The target is IcaR, a helix-turn-helix repressor of the icaADBC biofilm operon in Bacillota. The site combines helical surfaces with adjoining loops and is rich in charged residues. The binder is a nanobody, numbered sequentially rather than by an antibody scheme. All structures and binding effects here are computed, not measured, and may be mistaken.

Target sequence: MRISKDPEVRRREIIDTAMKVFSQNGYEATSMTDIAKEINVVPGLCYRYFKSKQELYNTAVLIYAKECSAPIIEILNKEGLQLQDYLNLIGDKFIETDGKEQYHDFFHKSGNEMLHKQLEVEIIKLILPYVEKLLDNLNKQNVIHIDDIKYTSAFILYGQMPIINDNTLSSKQKREKIIKIMTKLMI

Starting nanobody: EVQLVESGGGLVQAGGFLRLSCELRGSTSSNYGIAWFRQAPGKEREFVAGMGAETIYAEFVKGRFTISRDNAKSTVYLQMSSLKPEDTAIYFCARSKYFSSNVLMDFYAYWGRGTQVTVSS

Backbone model:
């Protein structure tokens, strides 16, 4: 007897359940069988969608990166705003969301450093083209002065990660430090 | 304090149309996952449609229902067409604490009280 469900919903159910179980029990301690048990399916069904725990995680992190980046991308895509408006909107969004991400504790758990860096890279890769476009437009308007849009955009996004990841700083302190450094790079 | 208020349910004949609304009160943020679930008499609550960075629909509503949101009005909609008697259920909207959506019920922290949809033969 086959257990049938919309393949798109079933695939997403496996991904969402995996991240839930990883967060509860730890990545290393979780097997594909554990994920299947949580959904009440045989392990073979999960293997039909994903060849391994690593493949499942890789897919999950891309989806989560897309969810994490979408609000920032929405702001970056706004037209007709001044530089300070973009900084305020992004800064406000950061205050609203910092430390409140669904899997924050999982990614910051000791031993998960490589998993966390994978997520960060995926988020930056998604946001980067939009930062490039925004900075290029502002540069053409003579609002900022950047010789190399591509590499300055990358410096801004990758370079802020030590501040983002500093648990001794409040969200407001992180925002303040990031904007201060970014502004110096753009003037 | 986040509150979700569903409306737009009612009695409709098979093949008919309804639009459910879910007004989100107590928050000005537009960055949260939203989903519709339904519960038929004597059955478990089940996922209908969800909206985050991507939109996901359950197979049983494929092509018949559309989820959407109007951030200016803080309202999420479920446009229902080609309704069938098996669509009869209480429909709940749900919101996460997070900016992502999910097909799992226990992901959602905030729930409306539900609105009844009854589809007659």
């Amino acid at each position: 007897m086959r257990i049938s469900k919309d393949p798109e919903v079933r695939r997403r159910e496996i991904i969402d359940t995996a991240m839930k179980v990883f967060s509860q029990n730890g990545y290393e301690a979780t097997s594909m069988t554990d994920i299947a048990k949580e959904i009440n399916v045989v392990p073979g069904l999960c293997y039909r969608y994903f060849k391994s725990k690593q493949e499942l995680y890789n897919t999950a992190v891309l989806i989560y990166a897309k969810e994490c980046s979408a609000p920032i991308i929405e702001i970056l895509n706004k037209e007709g705003l001044q530089l300070q408006d973009y900084l305020n909107l992004i800064g406000d969004k950061f205050i609203e969301t910092d430390g409140k991400e669904q899997y924050h504790d999982f990614f910051h758990k000791s031993g998960n450093e490589m998993l966390h860096k994978q997520l960060e890279v995926e988020i930056i890769k998604l946001i980067l083209p939009y930062v490039e476009k925004l900075l290029d437009n502002l540069n053409k308007q003579n609002v900022i002065h950047i010789d190399d849009i591509k590499y300055t955009s990358a410096f801004i996004l990758y370079g802020q990660m030590p501040i983002i990841n500093d648990n001794t700083l409040s969200s407001k302190q992180k925002r303040e430090k990031i904007i201060k450094i970014m502004t110096k790079l753009m003037i | 304090e986040v509150q979700l208020v569903e409306s737009g349910g009612g009695l409709v004949q098979a093949g008919g149309f309804l639009r459910l609304s879910c007004e989100l009160r107590g928050s000005t943020s537009s960055n949260y996952g939203i989903a519709w679930f339904r519960q038929a008499p004597g059955k478990e609550r089940e996922f209908v449609a969800g909206m985050g960075a991507e939109t996901i629909y359950a197979e049983f509503v494929k092509g018949r229902f559309t989820i959407s949101r109007d951030n200016a009005k803080s309202t999420v909609y479920l446009q229902m067409s080609s309704l069938k008697p098996e669509d009869t259920a209480i429909y709940f909207c749900a919101r996460s604490k997070y900016f992502s959506s999910n097909v799992l019920m226990d992901f959602y922290a905030y729930w409306g009280r539900g609105t009844q949809v009854t589809v007659s033969s």

Each variant is built on the reference, the best design so far, and compared with it. Mutations always refer to the nanobody.

S100K replaces a CDR3 serine that rests against target E67 and hydrogen-bonds to Q102. When it is modeled, the complex is strongly destabilized. The variant has no reliable binding pose, so its contacts are unknown. Lysine might complement E67 in charge, but is probably too long for this position.

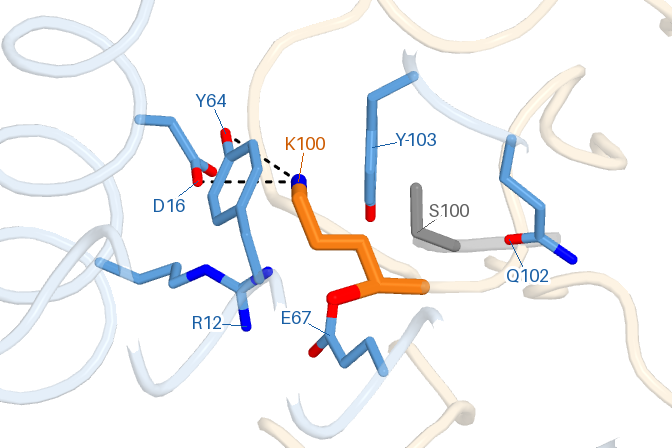
S100K near target R12, E67 and Q102, with the old side chain in gray, the new one in orange and target residues in blue. These views use one predicted model apiece and draw its polar contacts as dashes; the description keeps to bonds found in a majority of the models.

L104T alters a CDR3 leucine lying against target D16 and T17. Predicted binding goes down. No dependable pose emerges, and the smaller, polar threonine plausibly covers less of this helix.

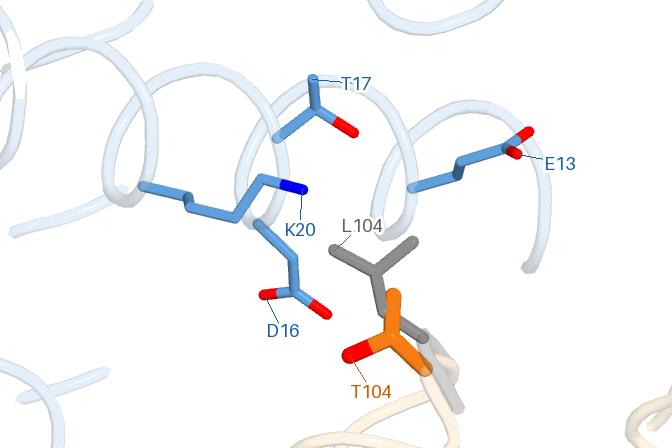
L104T with target E13, D16, T17 and K20.

G52P changes a CDR2 glycine that only grazes target E67. The prediction is essentially no change in binding. Proline also grazes E67, while neighboring nanobody A53 loses its contact with target K66 and its backbone hydrogen bond to E67. The ring appears tolerated, but the mutation is not retained.

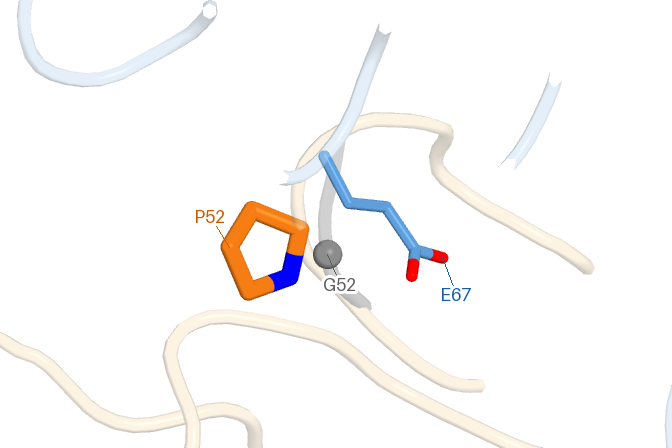
G52P beside target E67.

Y98E removes a CDR3 tyrosine that contacts target E101 and Q102. The variant is predicted to bind less favorably than the reference. Its placement is uncertain. The likely costs are the lost aromatic surface and a negative charge near E101.

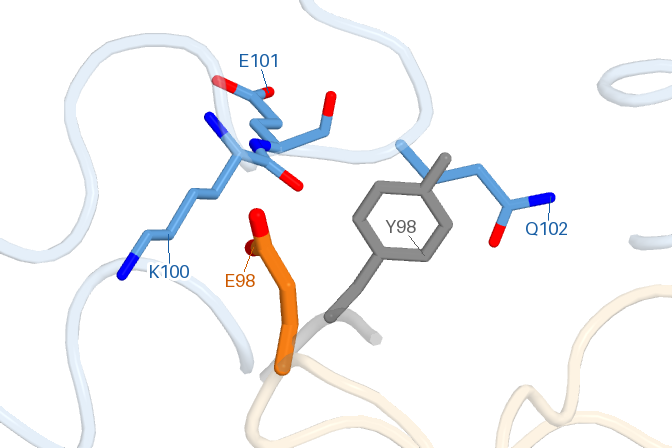
Y98E with target K100, E101 and Q102.

V103Y enlarges a CDR3 valine that sits against target R12 and E13 and forms a backbone hydrogen bond to D16. With tyrosine present, the hold on the target is expected to loosen sharply. No convincing pose is found, suggesting that the ring does not fit where valine meets the helix.

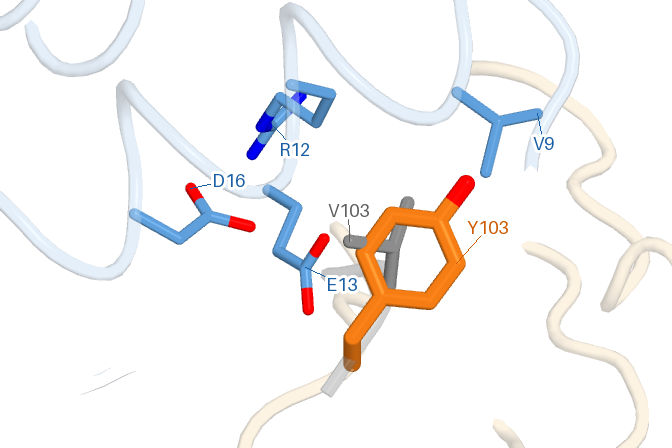
V103Y with target V9, R12, E13 and D16.

Y98L and S100A together replace the tyrosine against target E101 and Q102 and the serine that touches E67 and hydrogen-bonds to Q102. The model suggests that the pair greatly loosens binding. The variant cannot be placed reliably. Losing the ring, the serine hydroxyl or both could be responsible, and the effects cannot be separated.

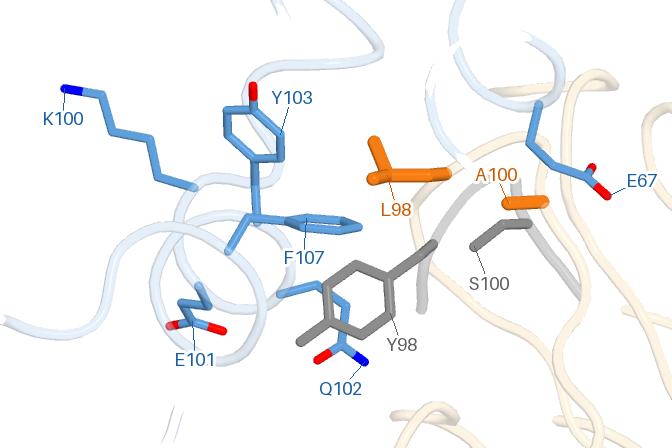
Y98L and S100A with target E67, K100, E101, Q102 and Y103.

G52T puts a branched side chain at the glycine on the fringe of target E67. The modeled complex is destabilized, and its geometry is uncertain. Since proline is tolerated, added size alone is an incomplete explanation, and threonine may instead disturb the shape of CDR2.

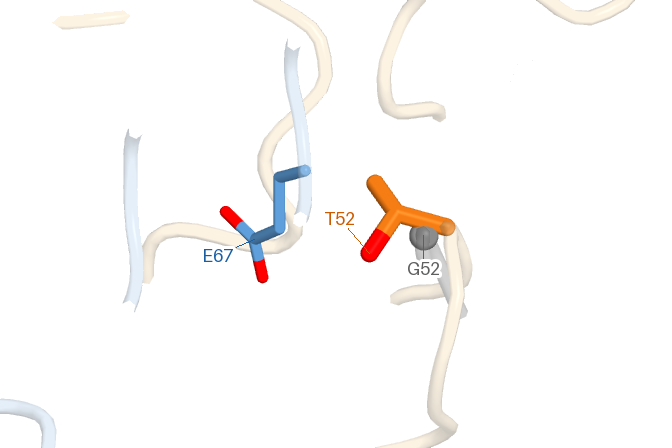
G52T beside target E67.

Y98D substitutes a short acid for the tyrosine against target E101 and Q102. Computed binding drops steeply, with no trustworthy pose. As with glutamate, lost ring contacts and repulsion from E101 are plausible causes, and aspartate has even less surface to offer.

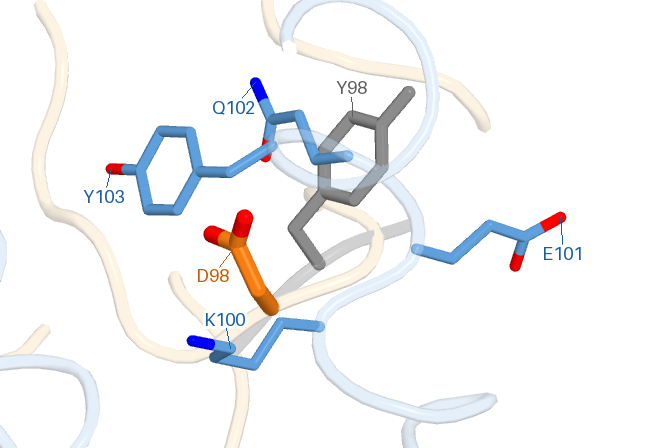
Y98D with target K100, E101, Q102 and Y103.

G52E introduces an acid at the glycine that skims target E67. The result is a much worse predicted binder. The model settles on no clear pose. Repulsion from E67 could explain why glutamate fares worse than either proline or threonine.

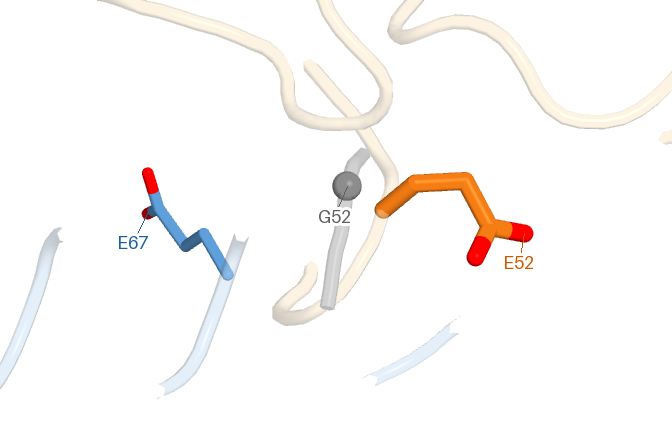
G52E beside target E67.

N102G and L104I change two CDR3 residues, an asparagine against target D16 and the leucine against D16 and T17. This variant is predicted to bind more favorably and becomes the reference. G102 only brushes target R12 and D16, while I104 contacts E13, D16 and K20. Nanobody F99 moves from target T97 to A70 and P71, and nanobody D106 gains packing against K20. Nanobody N31 loses contact with target P71, and nanobody S100 no longer rests against E67. Glycine may let the loop resettle while isoleucine preserves nonpolar cover of the helix, but neither mutation can be credited alone.

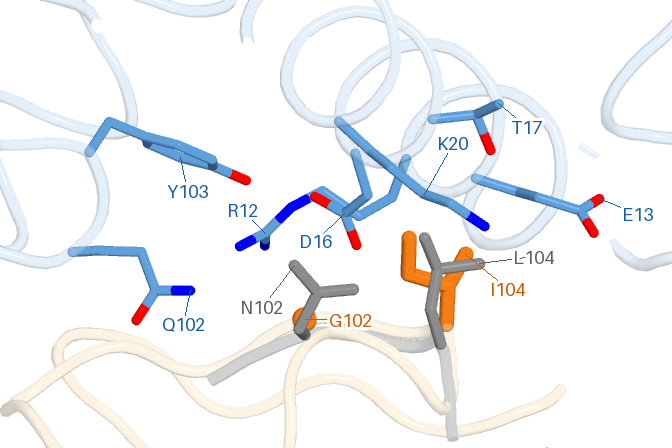
N102G and L104I with target R12, E13, D16, T17 and K20.

S29K replaces a CDR1 serine that touches and hydrogen-bonds to target E96. With lysine present, the hold is predicted to loosen. K29 makes only slight contact with E96 despite their opposite charges. Nanobody F107 gains target Y64, but the salt bridge from nanobody E54 to target K66 disappears, as do the contacts of nanobody I56 with target R12 and of I104 with E13. The longer side chain may shift the binder while giving up a short hydrogen bond.

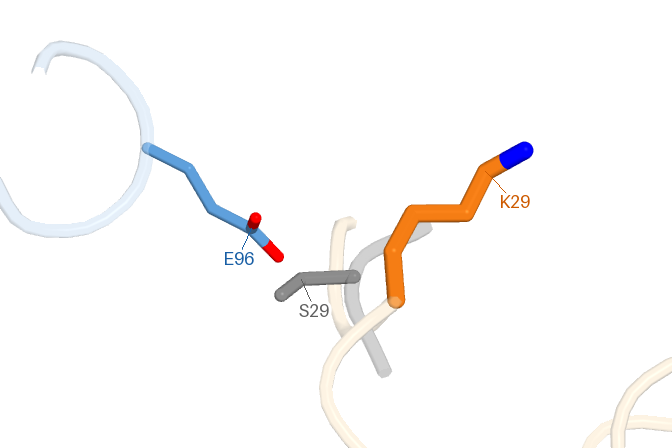
S29K beside target E96.

A58W enlarges a CDR2 alanine that is only marginally in contact with target V9. The model suggests that binding is about unchanged. Tryptophan merely skirts target D6 and V9, so its bulk probably remains largely outside the interface. The mutation is not retained.

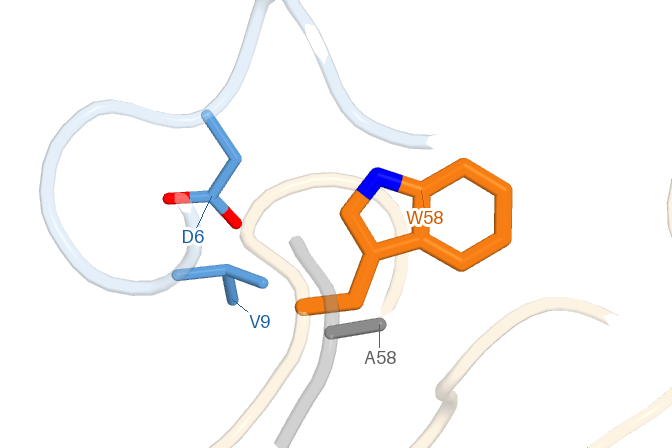
A58W with target D6 and V9.

S101M changes a CDR3 serine with backbone hydrogen bonds to target R12 and E67. When it is modeled, the complex is stabilized, and the variant becomes the reference. M101 keeps the backbone bond to R12, although the one to E67 is absent in this model. No new contact appears, so the contacts do not explain the gain.

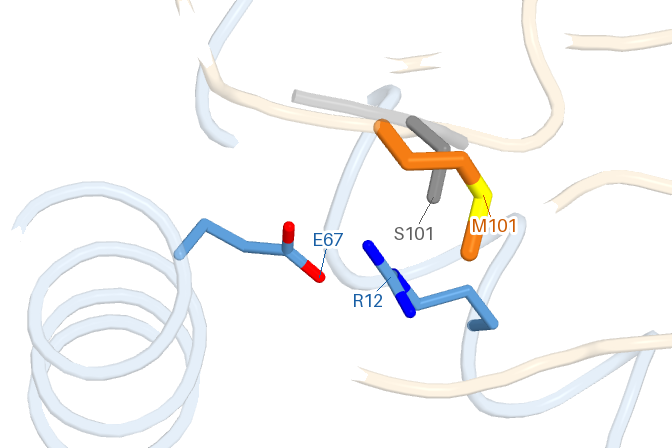
S101M with target R12 and E67.

F107M replaces a CDR3 phenylalanine that contacts target D16, Y64, Q102 and Y103. Predicted binding goes up, and this variant becomes the reference. Methionine retains only Q102 and Y103. Its flexible chain may fit this loop more comfortably than a rigid ring, though the reduced contacts do not themselves account for the improvement.

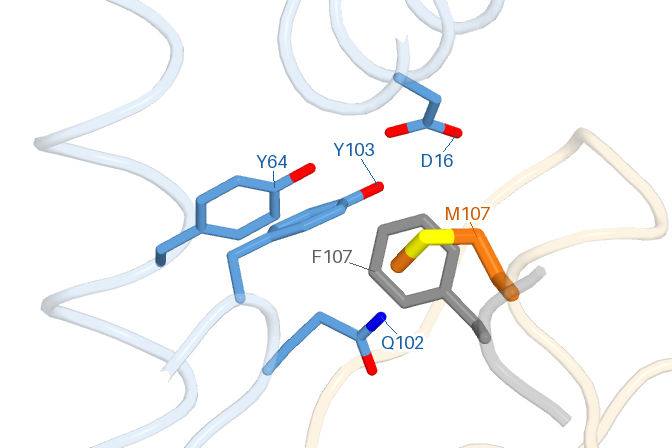
F107M with target D16, Y64, Q102 and Y103.

A53Y and I104V alter a CDR2 alanine against target K66 and E67 and the CDR3 isoleucine against E13 and D16. The pair gives a far worse predicted binder and is discarded. Y53 keeps both partners and adds target A70, while V104 still reaches E13 and D16. These contacts leave the loss unexplained. Crowding by tyrosine and looser packing by valine are both possible, and neither is tested alone.

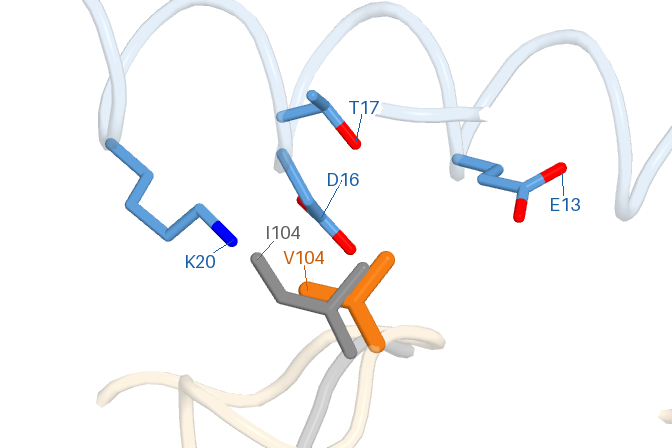
I104V with target E13, D16, T17 and K20.

The best design carries S101M, N102G, L104I and F107M, all in CDR3. It is predicted to bind far better than the starting nanobody, with a confidently modeled interface.

Final nanobody: EVQLVESGGGLVQAGGFLRLSCELRGSTSSNYGIAWFRQAPGKEREFVAGMGAETIYAEFVKGRFTISRDNAKSTVYLQMSSLKPEDTAIYFCARSKYFSMGVIMDMYAYWGRGTQVTVSS

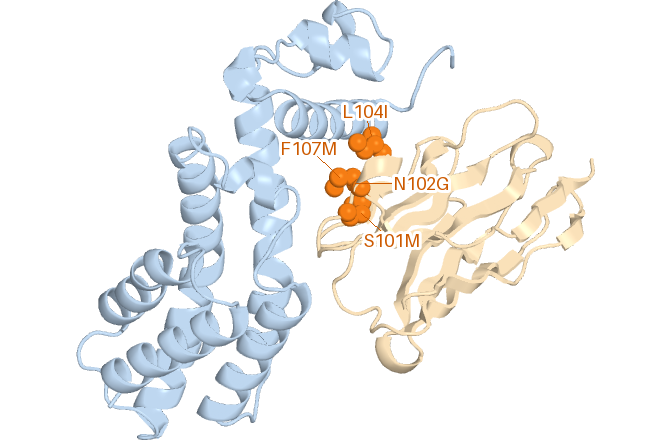
The final complex, with the target in pale blue, the nanobody in pale orange and side chains that differ from the start as orange spheres.

The predictions favor an interface carried mainly by CDR3. Against the target helix spanning V9 to K20, they favor a compact valine at nanobody position 103 and isoleucine at 104, the latter paired with glycine at 102. Nanobody D106 forms a salt bridge with target K20. Against the target loop from K100 to Y103, they favor tyrosine at 98, a small serine at 100 and a flexible methionine at 107. Methionine is also preferred at 101, whose backbone bonds to target R12 and E67 in the final model. Nanobody F99 covers target P71, K93 and T97. Around this core, CDR1 supplies hydrogen bonds to target E74, K93 and E96, and nanobody A53 rests against K66 and E67.

The predictions disfavor acids at nanobody positions 52 and 98, which lie near target glutamates, yet lysine at 29 or 100 also fares poorly, so opposite charge alone is not enough. They likewise argue against tyrosine at 103, threonine at 52 or 104, and the pairs Y98L with S100A and A53Y with I104V. Added bulk at peripheral position 58 brings no predicted benefit.